# Fitting an antibody to a helix-turn-helix protein, one swap at a time

The starting design is an antibody Fv, a pair of heavy and light variable domains, set against a helix-turn-helix transcriptional regulator from Oscillospiraceae. Every structure and binding outcome described here is computed, not measured.

Target sequence: MPLDYAAIGGRLQARRKELGITQEDAAERAGITVVYLSKIENGRVHPTLDLLDRLCCVLEYDLARAFTGVQTTSPDYGQEQVLRLFNACAPRVKPVVLHLLEQLATLT

Starting design: VH: QVQLVQSGAEVKKPGASVKVSCKAFGYTFTDSRIHWVRQAPGQGLEWVGWINPKRGRTNYAQKFQGRVTMTRDTSISTAYMELSRLRSDDTAVYYCARFNYSTATLDIWGQGTMVTVSS VL: DIQMTQSPSSVSASVGDRVTIACRASESIDIILNWYQQRPGKAPQLLIYAANILASGVPSRFSGSGSGTDFTLTINSLQPEDFATYYCQQNVELNLTFGGGTKLEIK

Structure prediction before any mutation:
């Protein structure tokens, strides 16, 4: 099953920046070079699960969260994003959103 | 000029220890990791470990864990590698090399220190 | 650990020859591979980094190629000073690993 390494890398990078950790420090603590960490964060390489786990430990980040919603060729395209947007709606707006989706779902 | 200068050859008996020094010139010593690599006569290169001079963090190859200690003295820009409980198969040339973070290379090497372990 | 395998272990060649040395990694290292040259009795010297970028002062007769797991060092028109041992080295992990070396000897 193909993984969206750009999404995974982006989450790791965002977490690293949130913690204020440099690439140099994070890479050293994970036992890799800065050049390789930069490629991981940009989705240019496919690191092993063991390495992703080490990076998550360094970044105090749940490994399962790094994989959350990672899909590349799902027939349910955009499903998770729709759920996130719906959950962000105010409670009184949610029924309106559902009604609009029902109307659009009838189109052919 | 950027260079690493190592201490001289050593002859040791089995069970002894050896401490090799590596003095840096021409660059900011604390900016770059130092790696130690050895080469037994007629053999290839074998990584021993690294030290980051900024805070003294180290990492050693599994084979040397428990027998090697890497230290540094930033006031004299010098790294050290000490290998204890020497055996005859520790006979090798020991190199220090500077790790260049931007290129991910060992770009400057010391001249090597021959350590001979014999009865 | 990432294992590096070089071939051949030695090669005999004449001045002016073209030589190709292969290096294989046990898992993908993208282009994060270095080549070092070691002349007899001397410390290794950086030759190529990032698979194909020549280090400063390295003659253009040297070239590198490859990505992923398979890499090649090529020397065009060998010179007398090129008779040395060549090592590849991965730079993905800080626990460095080197290939076993390829000794280039004069025929």
């Amino acid at each position: 099953m193909p993984l969206d390494y750009a999404a995974i890398g982006g989450r790791l990078q965002a977490r690293r920046k949130e913690l204020g950790i440099t690439q140099e420090d994070a890479a050293e603590r994970a036992g890799i070079t800065v050049v390789y960490l930069s490629k991981i964060e940009n989705g240019r390489v496919h690191p092993t699960l063991d390495l992703l786990d080490r990076l998550c430990c360094v970044l105090e980040y749940d490994l399962a969260r790094a994989f959350t919603g990672v899909q590349t060729t799902s027939p349910d395209y955009g499903q998770e994003q729709v759920l996130r947007l719906f959950n962000a709606c105010a409670p009184r707006v949610k029924p309106v959103v559902l009604h609009l989706l029902e109307q659009l779902a009838t189109l052919t | 000029q950027v260079q690493l200068v190592q201490s001289g050859a050593e002859v040791k008996k089995p069970g002894a220890s050896v401490k090799v020094s590596c003095k840096a010139f021409g660059y900011t010593f604390t900016d770059s990791r130092i790696h130690w690599v050895r080469q037994a006569p007629g053999q290839g290169l074998e990584w021993v470990g690294w030290i980051n001079p900024k805070r003294g963090r180290t990492n050693y190859a599994q084979k040397f864990q428990g027998r090697v200690t890497m230290t540094r003295d930033t006031s004299i820009s010098t790294a050290y590698m000490e290998l204890s409980r020497l055996r005859s198969d520790d006979t090798a040339v020991y190199y220090c090399a500077r790790f260049n973070y931007s290129t991910a290379t060992l770009d400057i090497w010391g001249q090597g220190t021959m350590v001979t372990v014999s009865s | 650990d990432i294992q590096m395998t070089q071939s051949p272990s030695s090669v005999s060649a004449s001045v002016g020859d073209r030589v190709t040395i292969a290096c294989r990694a046990s898992e993908s290292i993208d282009i994060i591979l270095n080549w070092y040259q070691q002349r007899p009795g001397k410390a290794p010297q950086l030759l190529i980094y990032a698979a194909n970028i020549l280090a400063s002062g390295v003659p253009s007769r040297f070239s590198g190629s490859g990505s992923g797991t398979d890499f090649t060092l090529t020397i065009n028109s060998l010179q007398p000073e090129d008779f040395a041992t060549y090592y590849c080295q991965q730079n993905v992990e800080l626990n460095l690993t080197f290939g076993g070396g390829t000794k280039l000897e004069i025929k």

Residues are numbered sequentially along each chain, without an antibody numbering scheme. Antibody residues are marked heavy or light, and all others belong to the target.

The heavy chain gathers around E28, on a target helix, using heavy R33, heavy W50, heavy N52 and heavy R57. The light chain's third binding loop, CDR-L3, forms backbone hydrogen bonds with the target loop running from G31 to T33. CDR-L1 covers V35, Y36 and K39 on the next helix, while the heavy chain's CDR-H3 touches E24, T33 and V35.

Each design makes one swap in the template, meaning the best design so far, and is ranked against it.

## Design 1: What happens with heavy W50R?

Heavy W50, in CDR-H2, rests its broad ring against target E28. Arginine replaces that ring with a flexible, positively charged chain.

Result: Computed binding goes down sharply. The variant has no reliably predicted pose, so its contacts are unknown. A charge complementary to E28 is apparently no substitute for tryptophan's shape.

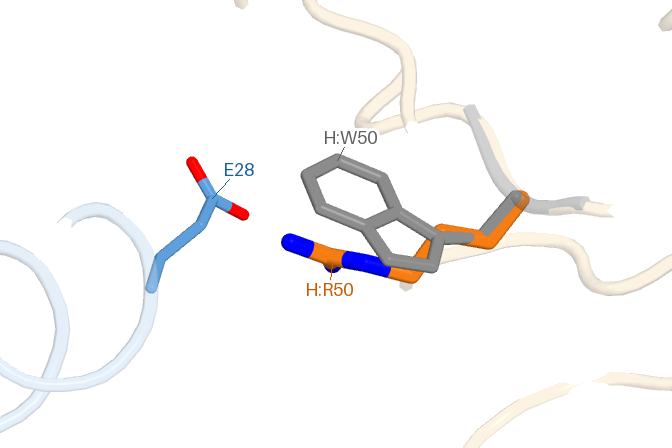
Heavy W50R, laid onto the template's pose, with the old side chain in gray, the new one in orange and target E28 in blue. Throughout, dashed lines are the polar contacts of just the one model drawn; the text counts only contacts that most of the models share.

## Design 2: How does light L94H fare?

Light L94, in CDR-L3, nestles against target E28, G31, I32 and T33, and shares a backbone hydrogen bond with G31. Histidine brings a polar ring.

Result: This design ranks far worse. The prediction cannot place it on the target with confidence. Perhaps a flat, polar ring sits poorly where a nonpolar side chain follows the bend of the target loop.

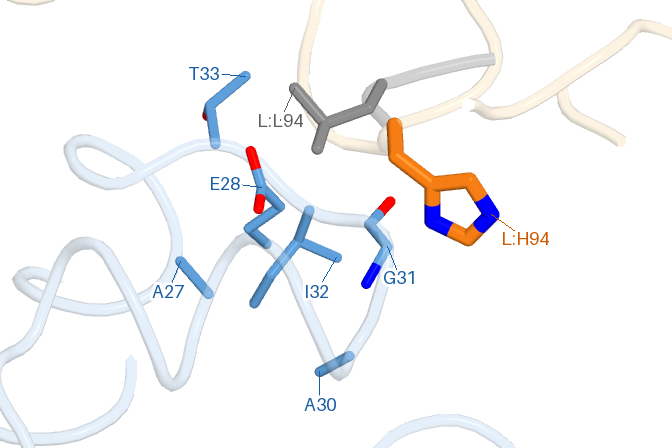
Light L94H, laid onto the template's pose, near target E28, G31, I32 and T33.

## Design 3: What does light I32L change?

Light I32, in CDR-L1, lies against target V35, Y36 and K39. Leucine is the same size and also nonpolar, but branches one carbon farther from the backbone.

Result: Computed binding goes up by a large margin, and this becomes the template. Leucine touches the same target residues, while heavy Y101 loses its contact with E24. The contacts alone do not explain the gain, though the shifted branch may fit the helix surface more closely.

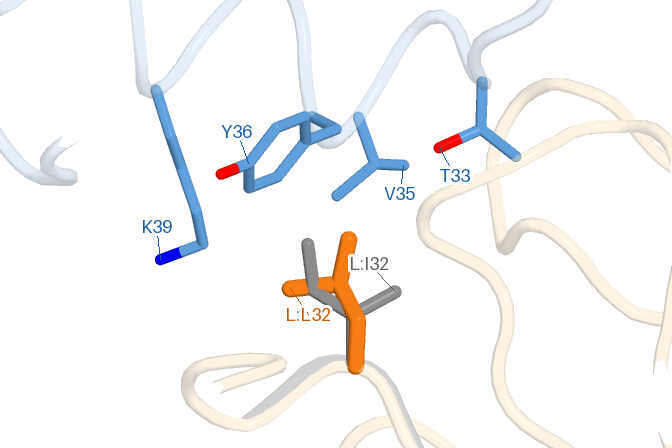
Light I32L beside target V35, Y36 and K39.

## Design 4: Where does light L94N rank?

Light L94 spans target E28 and the loop from G31 to T33. Asparagine has a similar outline but ends in a polar amide.

Result: It ranks worse than the template. Asparagine keeps the backbone bond to G31, still touches G31 and I32, and adds a hydrogen bond to the target I32 backbone. It no longer rests on E28 or T33, and the new bond probably fails to repay that lost packing.

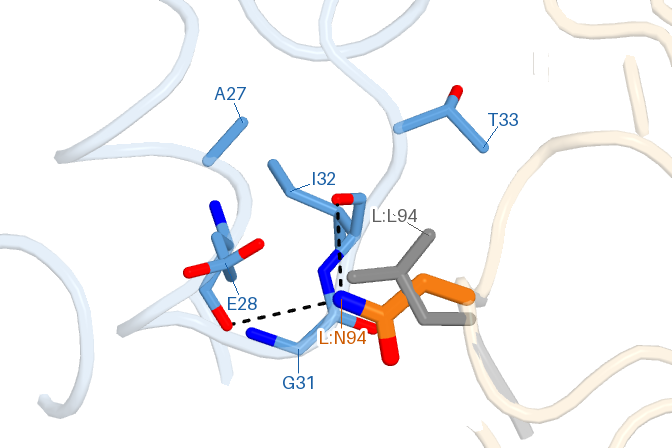
Light L94N with target E28, G31, I32 and T33.

## Design 5: What follows from heavy R57Y?

Heavy R57, in CDR-H2, forms salt bridges with target D25 and E28. It lies along E28 and R29, close to the latter's positive charge. Tyrosine is neutral and aromatic.

Result: Computed binding goes down. Tyrosine only grazes E28, and the salt bridges disappear. A stiff, bulky ring may be awkward on this charged surface, so the drop need not come from losing the charge itself.

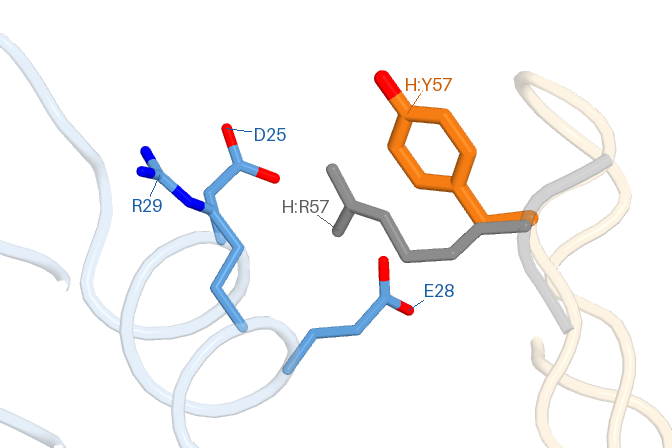
Heavy R57Y near target D25, E28 and R29.

## Design 6: How does light L32F compare?

The template's light L32 covers target V35, Y36 and K39. Phenylalanine keeps the position nonpolar and makes it larger.

Result: The variant ranks far worse. The ring meets the same residues, but heavy A104 loses touch with V35, and light E93 gains a salt bridge to target R54. The extra bulk may prop the partners apart and disturb neighboring packing.

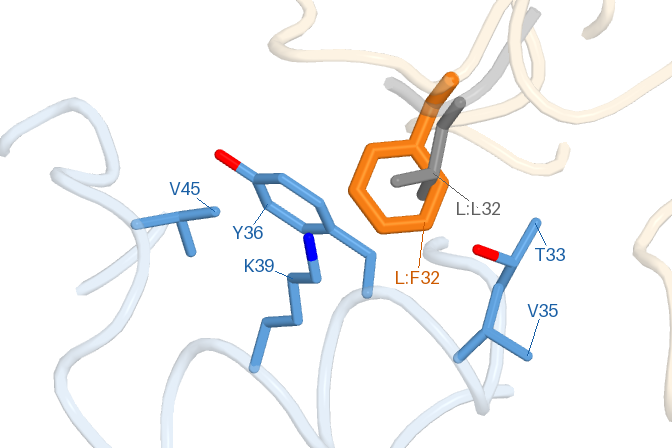
Light L32F among target V35, Y36, K39 and V45.

## Design 7: What does heavy W50H do?

Heavy W50 presses against target E28. Histidine keeps an aromatic ring there, though a smaller and more polar one.

Result: Computed binding goes down steeply. Histidine makes no consistent contact with the target. Taken with the arginine variant, this suggests that the position depends on tryptophan's wide, flat surface.

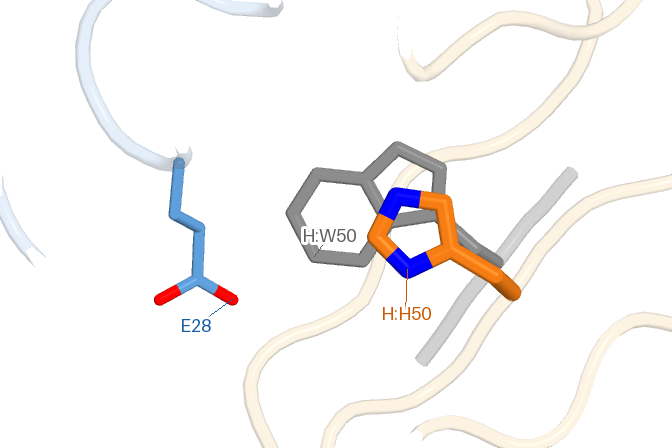
Heavy W50H next to target E28.

## Design 8: What is the effect of heavy S102D?

Heavy S102, in CDR-H3, has only a glancing contact with target V35. Aspartate adds a negative charge at this edge of the interface.

Result: The design ranks worse. Aspartate also just skims V35, and heavy Y101 regains contact with E24. Neither observation explains the drop, although an acid may be unwelcome in a loop near the target's acidic helix.

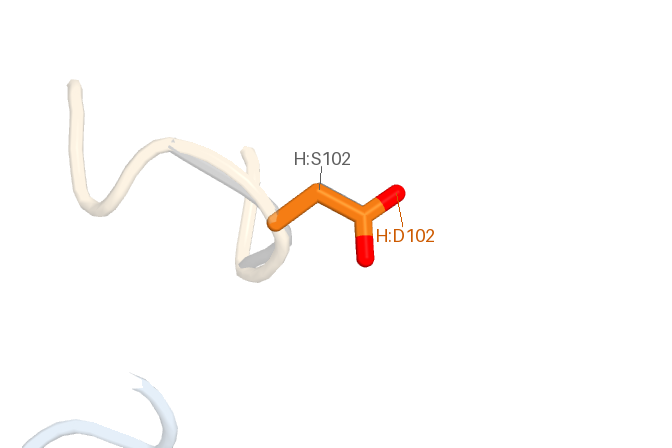
Heavy S102D, with no target residue close enough to be drawn.

## Design 9: What happens with heavy N52K?

Heavy N52, in CDR-H2, touches target E28 and hydrogen bonds to it. Lysine is longer and positively charged.

Result: This one ranks far worse. Lysine forms salt bridges with E24 and E28, but heavy R57 loses its bridge to D25 and its packing against E28. Another long, positive side chain may crowd a region already rich in arginine, where a compact amide fits neatly.

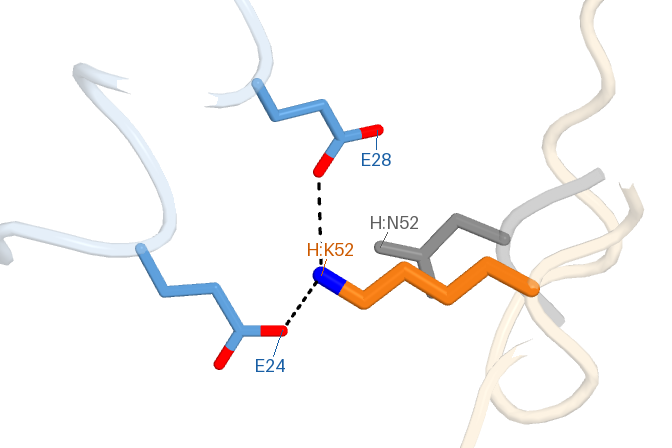
Heavy N52K with target E24 and E28.

## Design 10: How does heavy R33L fare?

Heavy R33, in CDR-H1, makes a salt bridge with target E28. Leucine is shorter and uncharged.

Result: Computed binding holds about level, and the template stays. Leucine scarcely reaches E28, while heavy Y101 picks up contact with E24. The salt bridge may be worth little once the cost of pulling its charges out of water is paid, or the added packing may offset its loss.

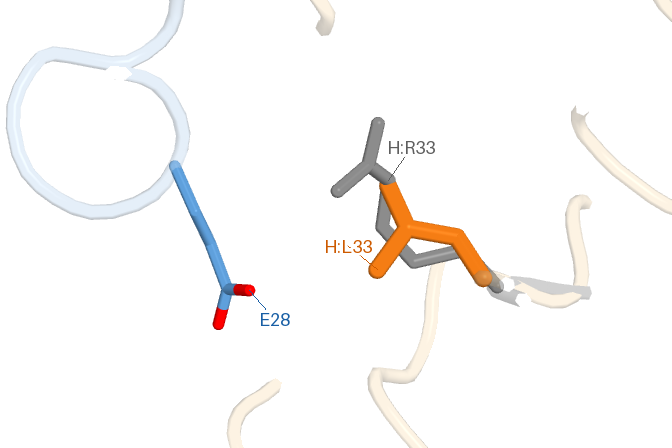
Heavy R33L beside target E28.

## Design 11: What does light L94I change?

Light L94 sits against target E28, G31, I32 and T33. Isoleucine moves its branch point next to the backbone.

Result: Computed binding goes down. Isoleucine keeps all those neighbors and the backbone bond to G31, so the contacts offer no explanation. The likely difference is finer shape, since nonpolar character and size are unchanged.

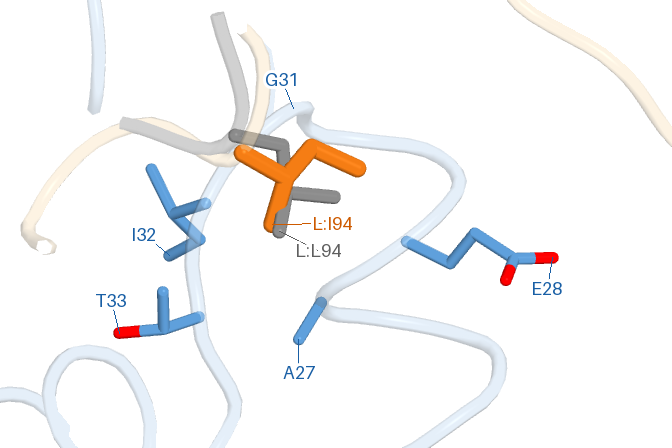
Light L94I against target E28, G31, I32 and T33.

## Design 12: Where does heavy A104F rank?

Heavy A104, in CDR-H3, touches target T33 and V35 in the template. Phenylalanine adds a large ring to its methyl group.

Result: It ranks far worse. The new residue meets V34 and V35 but leaves T33, and heavy Y101 gains contact with E24. There is probably too little room for a ring in the space alanine occupies.

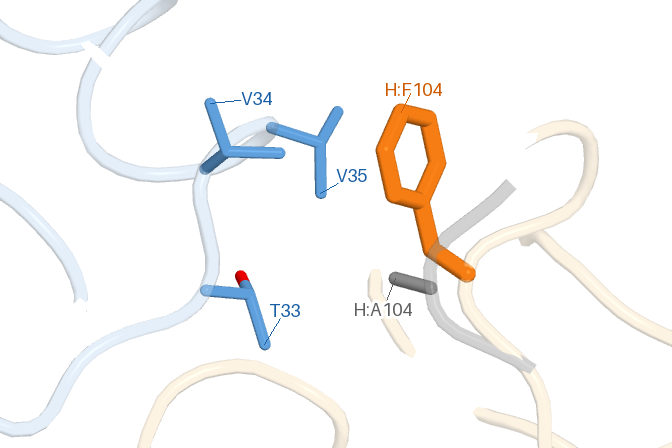
Heavy A104F near target T33, V34 and V35.

## Design 13: What follows from light N91R?

Light N91, in CDR-L3, hydrogen bonds to target T33 through its backbone. Arginine puts a long, charged side chain on that backbone.

Result: Computed binding goes down a long way. The bond to T33 survives, but the antibody shifts on the target. Heavy R57 loses its salt bridges to D25 and E28, and heavy A104 comes away from V35. Making room for arginine seems to disturb even distant contacts.

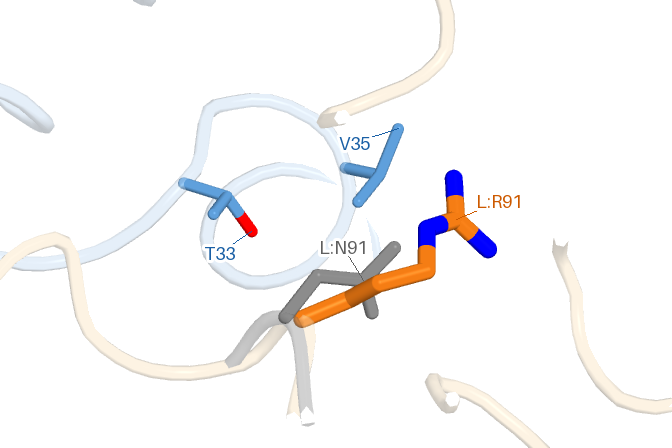
Light N91R with target T33 and V35.

## Design 14: How does heavy Y101S compare?

In the current template, heavy Y101 of CDR-H3 leans on target V34. Serine drops the ring and carries a hydroxyl close to the backbone.

Result: The design ranks better and becomes the template, with light I32L retained. Serine trades the V34 contact for a hydrogen bond to E24. A small hydrogen bond donor plausibly suits this spot beside a carboxylate better than a large ring does.

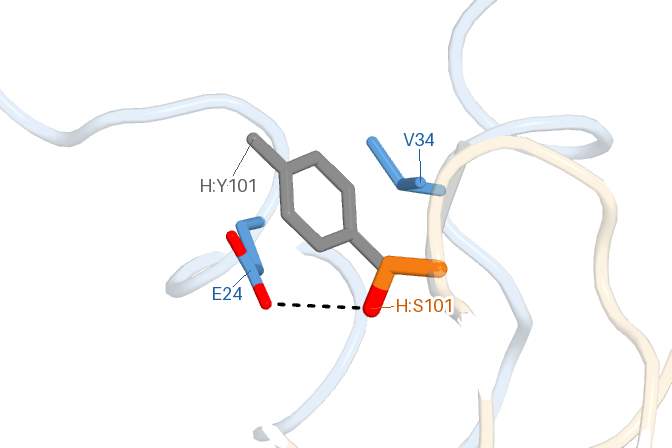
Heavy Y101S near target E24 and V34.

## Design 15: What does light L32V do?

Light L32 lies across target V35, Y36 and K39. Valine is one carbon smaller and branches next to the backbone.

Result: Computed binding goes down. Valine holds on to K39 but loses V35 and Y36. With isoleucine and phenylalanine also trailing leucine, the site appears to reward enough reach to cover the helix without the bulk of a ring.

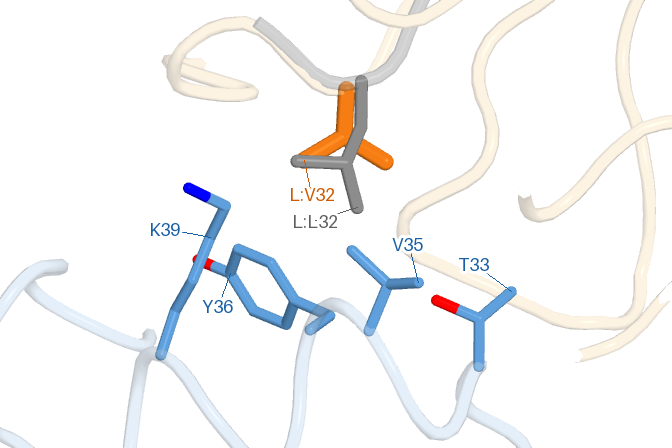
Light L32V beside target V35, Y36 and K39.

## Design 16: What is the effect of light N91G?

Light N91 meets target T33 through a backbone hydrogen bond. Glycine removes the side chain altogether.

Result: Computed binding goes up, so this swap joins light I32L and heavy Y101S in the template. The bond to T33 remains, and no new contact accounts for the gain. Glycine may relieve crowding or let the loop settle more comfortably, which would also fit arginine's poor showing here.

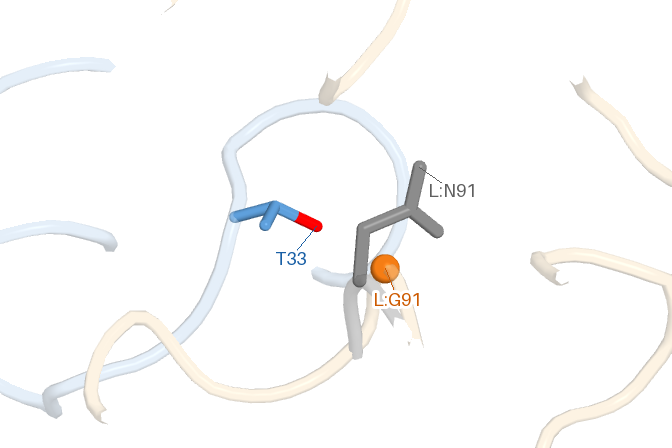
Light N91G next to target T33.

## Design 17: What happens with light D30R?

Light D30, in CDR-L1, forms a salt bridge with target K39 and touches V45. Arginine reverses the charge and lengthens the side chain.

Result: The variant ranks far worse. Arginine still touches V45 and finds a hydrogen bond to the backbone of target R44, but the salt bridge is gone. Replacing attraction to K39 with a like charge is the probable cost.

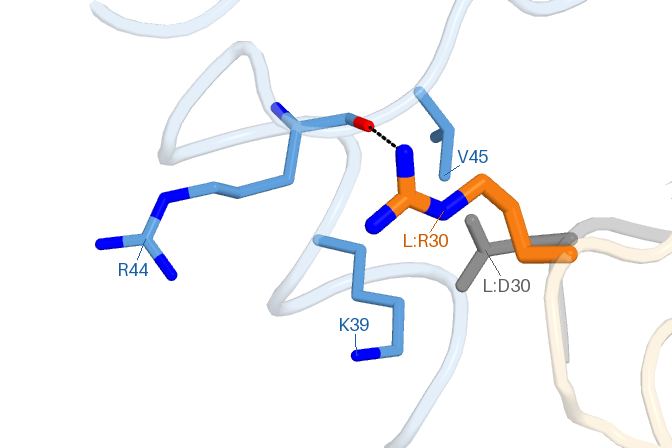
Light D30R among target K39, R44 and V45.

## Design 18: How does heavy R57Q fare?

In this template, heavy R57 lies along target E28 and R29 and makes a salt bridge with E28. Glutamine is also flexible and polar, but neutral.

Result: The ranking is essentially unchanged, and the template is kept. Glutamine only brushes E28, which suggests that the salt bridge adds little overall. Tyrosine's earlier drop may therefore reflect its ring, though that swap was made in a different template.

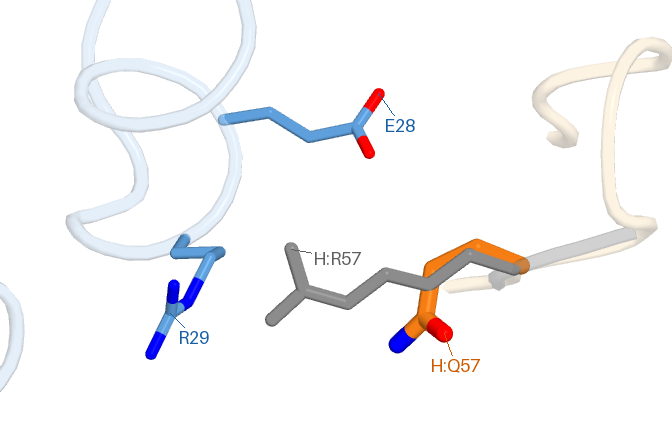
Heavy R57Q with target E28 and R29.

## The best design

Design 16 is the best overall. It carries light I32L, heavy Y101S and light N91G, ranks far better than the start, and has a confidently predicted interface.

Final design: VH: QVQLVQSGAEVKKPGASVKVSCKAFGYTFTDSRIHWVRQAPGQGLEWVGWINPKRGRTNYAQKFQGRVTMTRDTSISTAYMELSRLRSDDTAVYYCARFNSSTATLDIWGQGTMVTVSS VL: DIQMTQSPSSVSASVGDRVTIACRASESIDILLNWYQQRPGKAPQLLIYAANILASGVPSRFSGSGSGTDFTLTINSLQPEDFATYYCQQGVELNLTFGGGTKLEIK

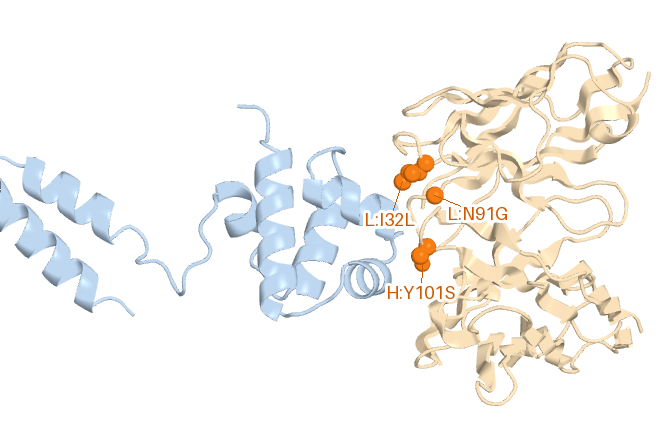
The whole final complex, with the target in pale blue, the antibody in pale orange and the side chains that differ from the start as orange spheres.

## What this target wants from a binder

The predictions favor a CDR-L3 that lies closely along the target loop, with backbone hydrogen bonds from light G91 and light V92 to T33, and from light L94 to G31. Glycine is the preferred residue at light 91. Leucine leads the residues tried both at light 94 and at light 32, where it covers V35, Y36 and K39. Even isoleucine ranks lower at each.

Along the acidic helix, they favor the broad ring of heavy W50 and the compact amide of heavy N52 against E28, with the small hydroxyl of heavy S101 facing E24. Heavy A104 is best kept small beside T33 and V35, and light D30 negative beside K39. The heavy chain's salt bridges look more negotiable, since heavy R33L and heavy R57Q, tried separately, each leave computed binding about level.

The predictions argue against large aromatic rings at light 32, heavy 57 and heavy 104, polar side chains at light 94, and aspartate at heavy 102. They also disfavor long, positive side chains at heavy 50, heavy 52, light 30 and light 91. Even beside this target's acidic residues, they tend to reward a close fit over added charge.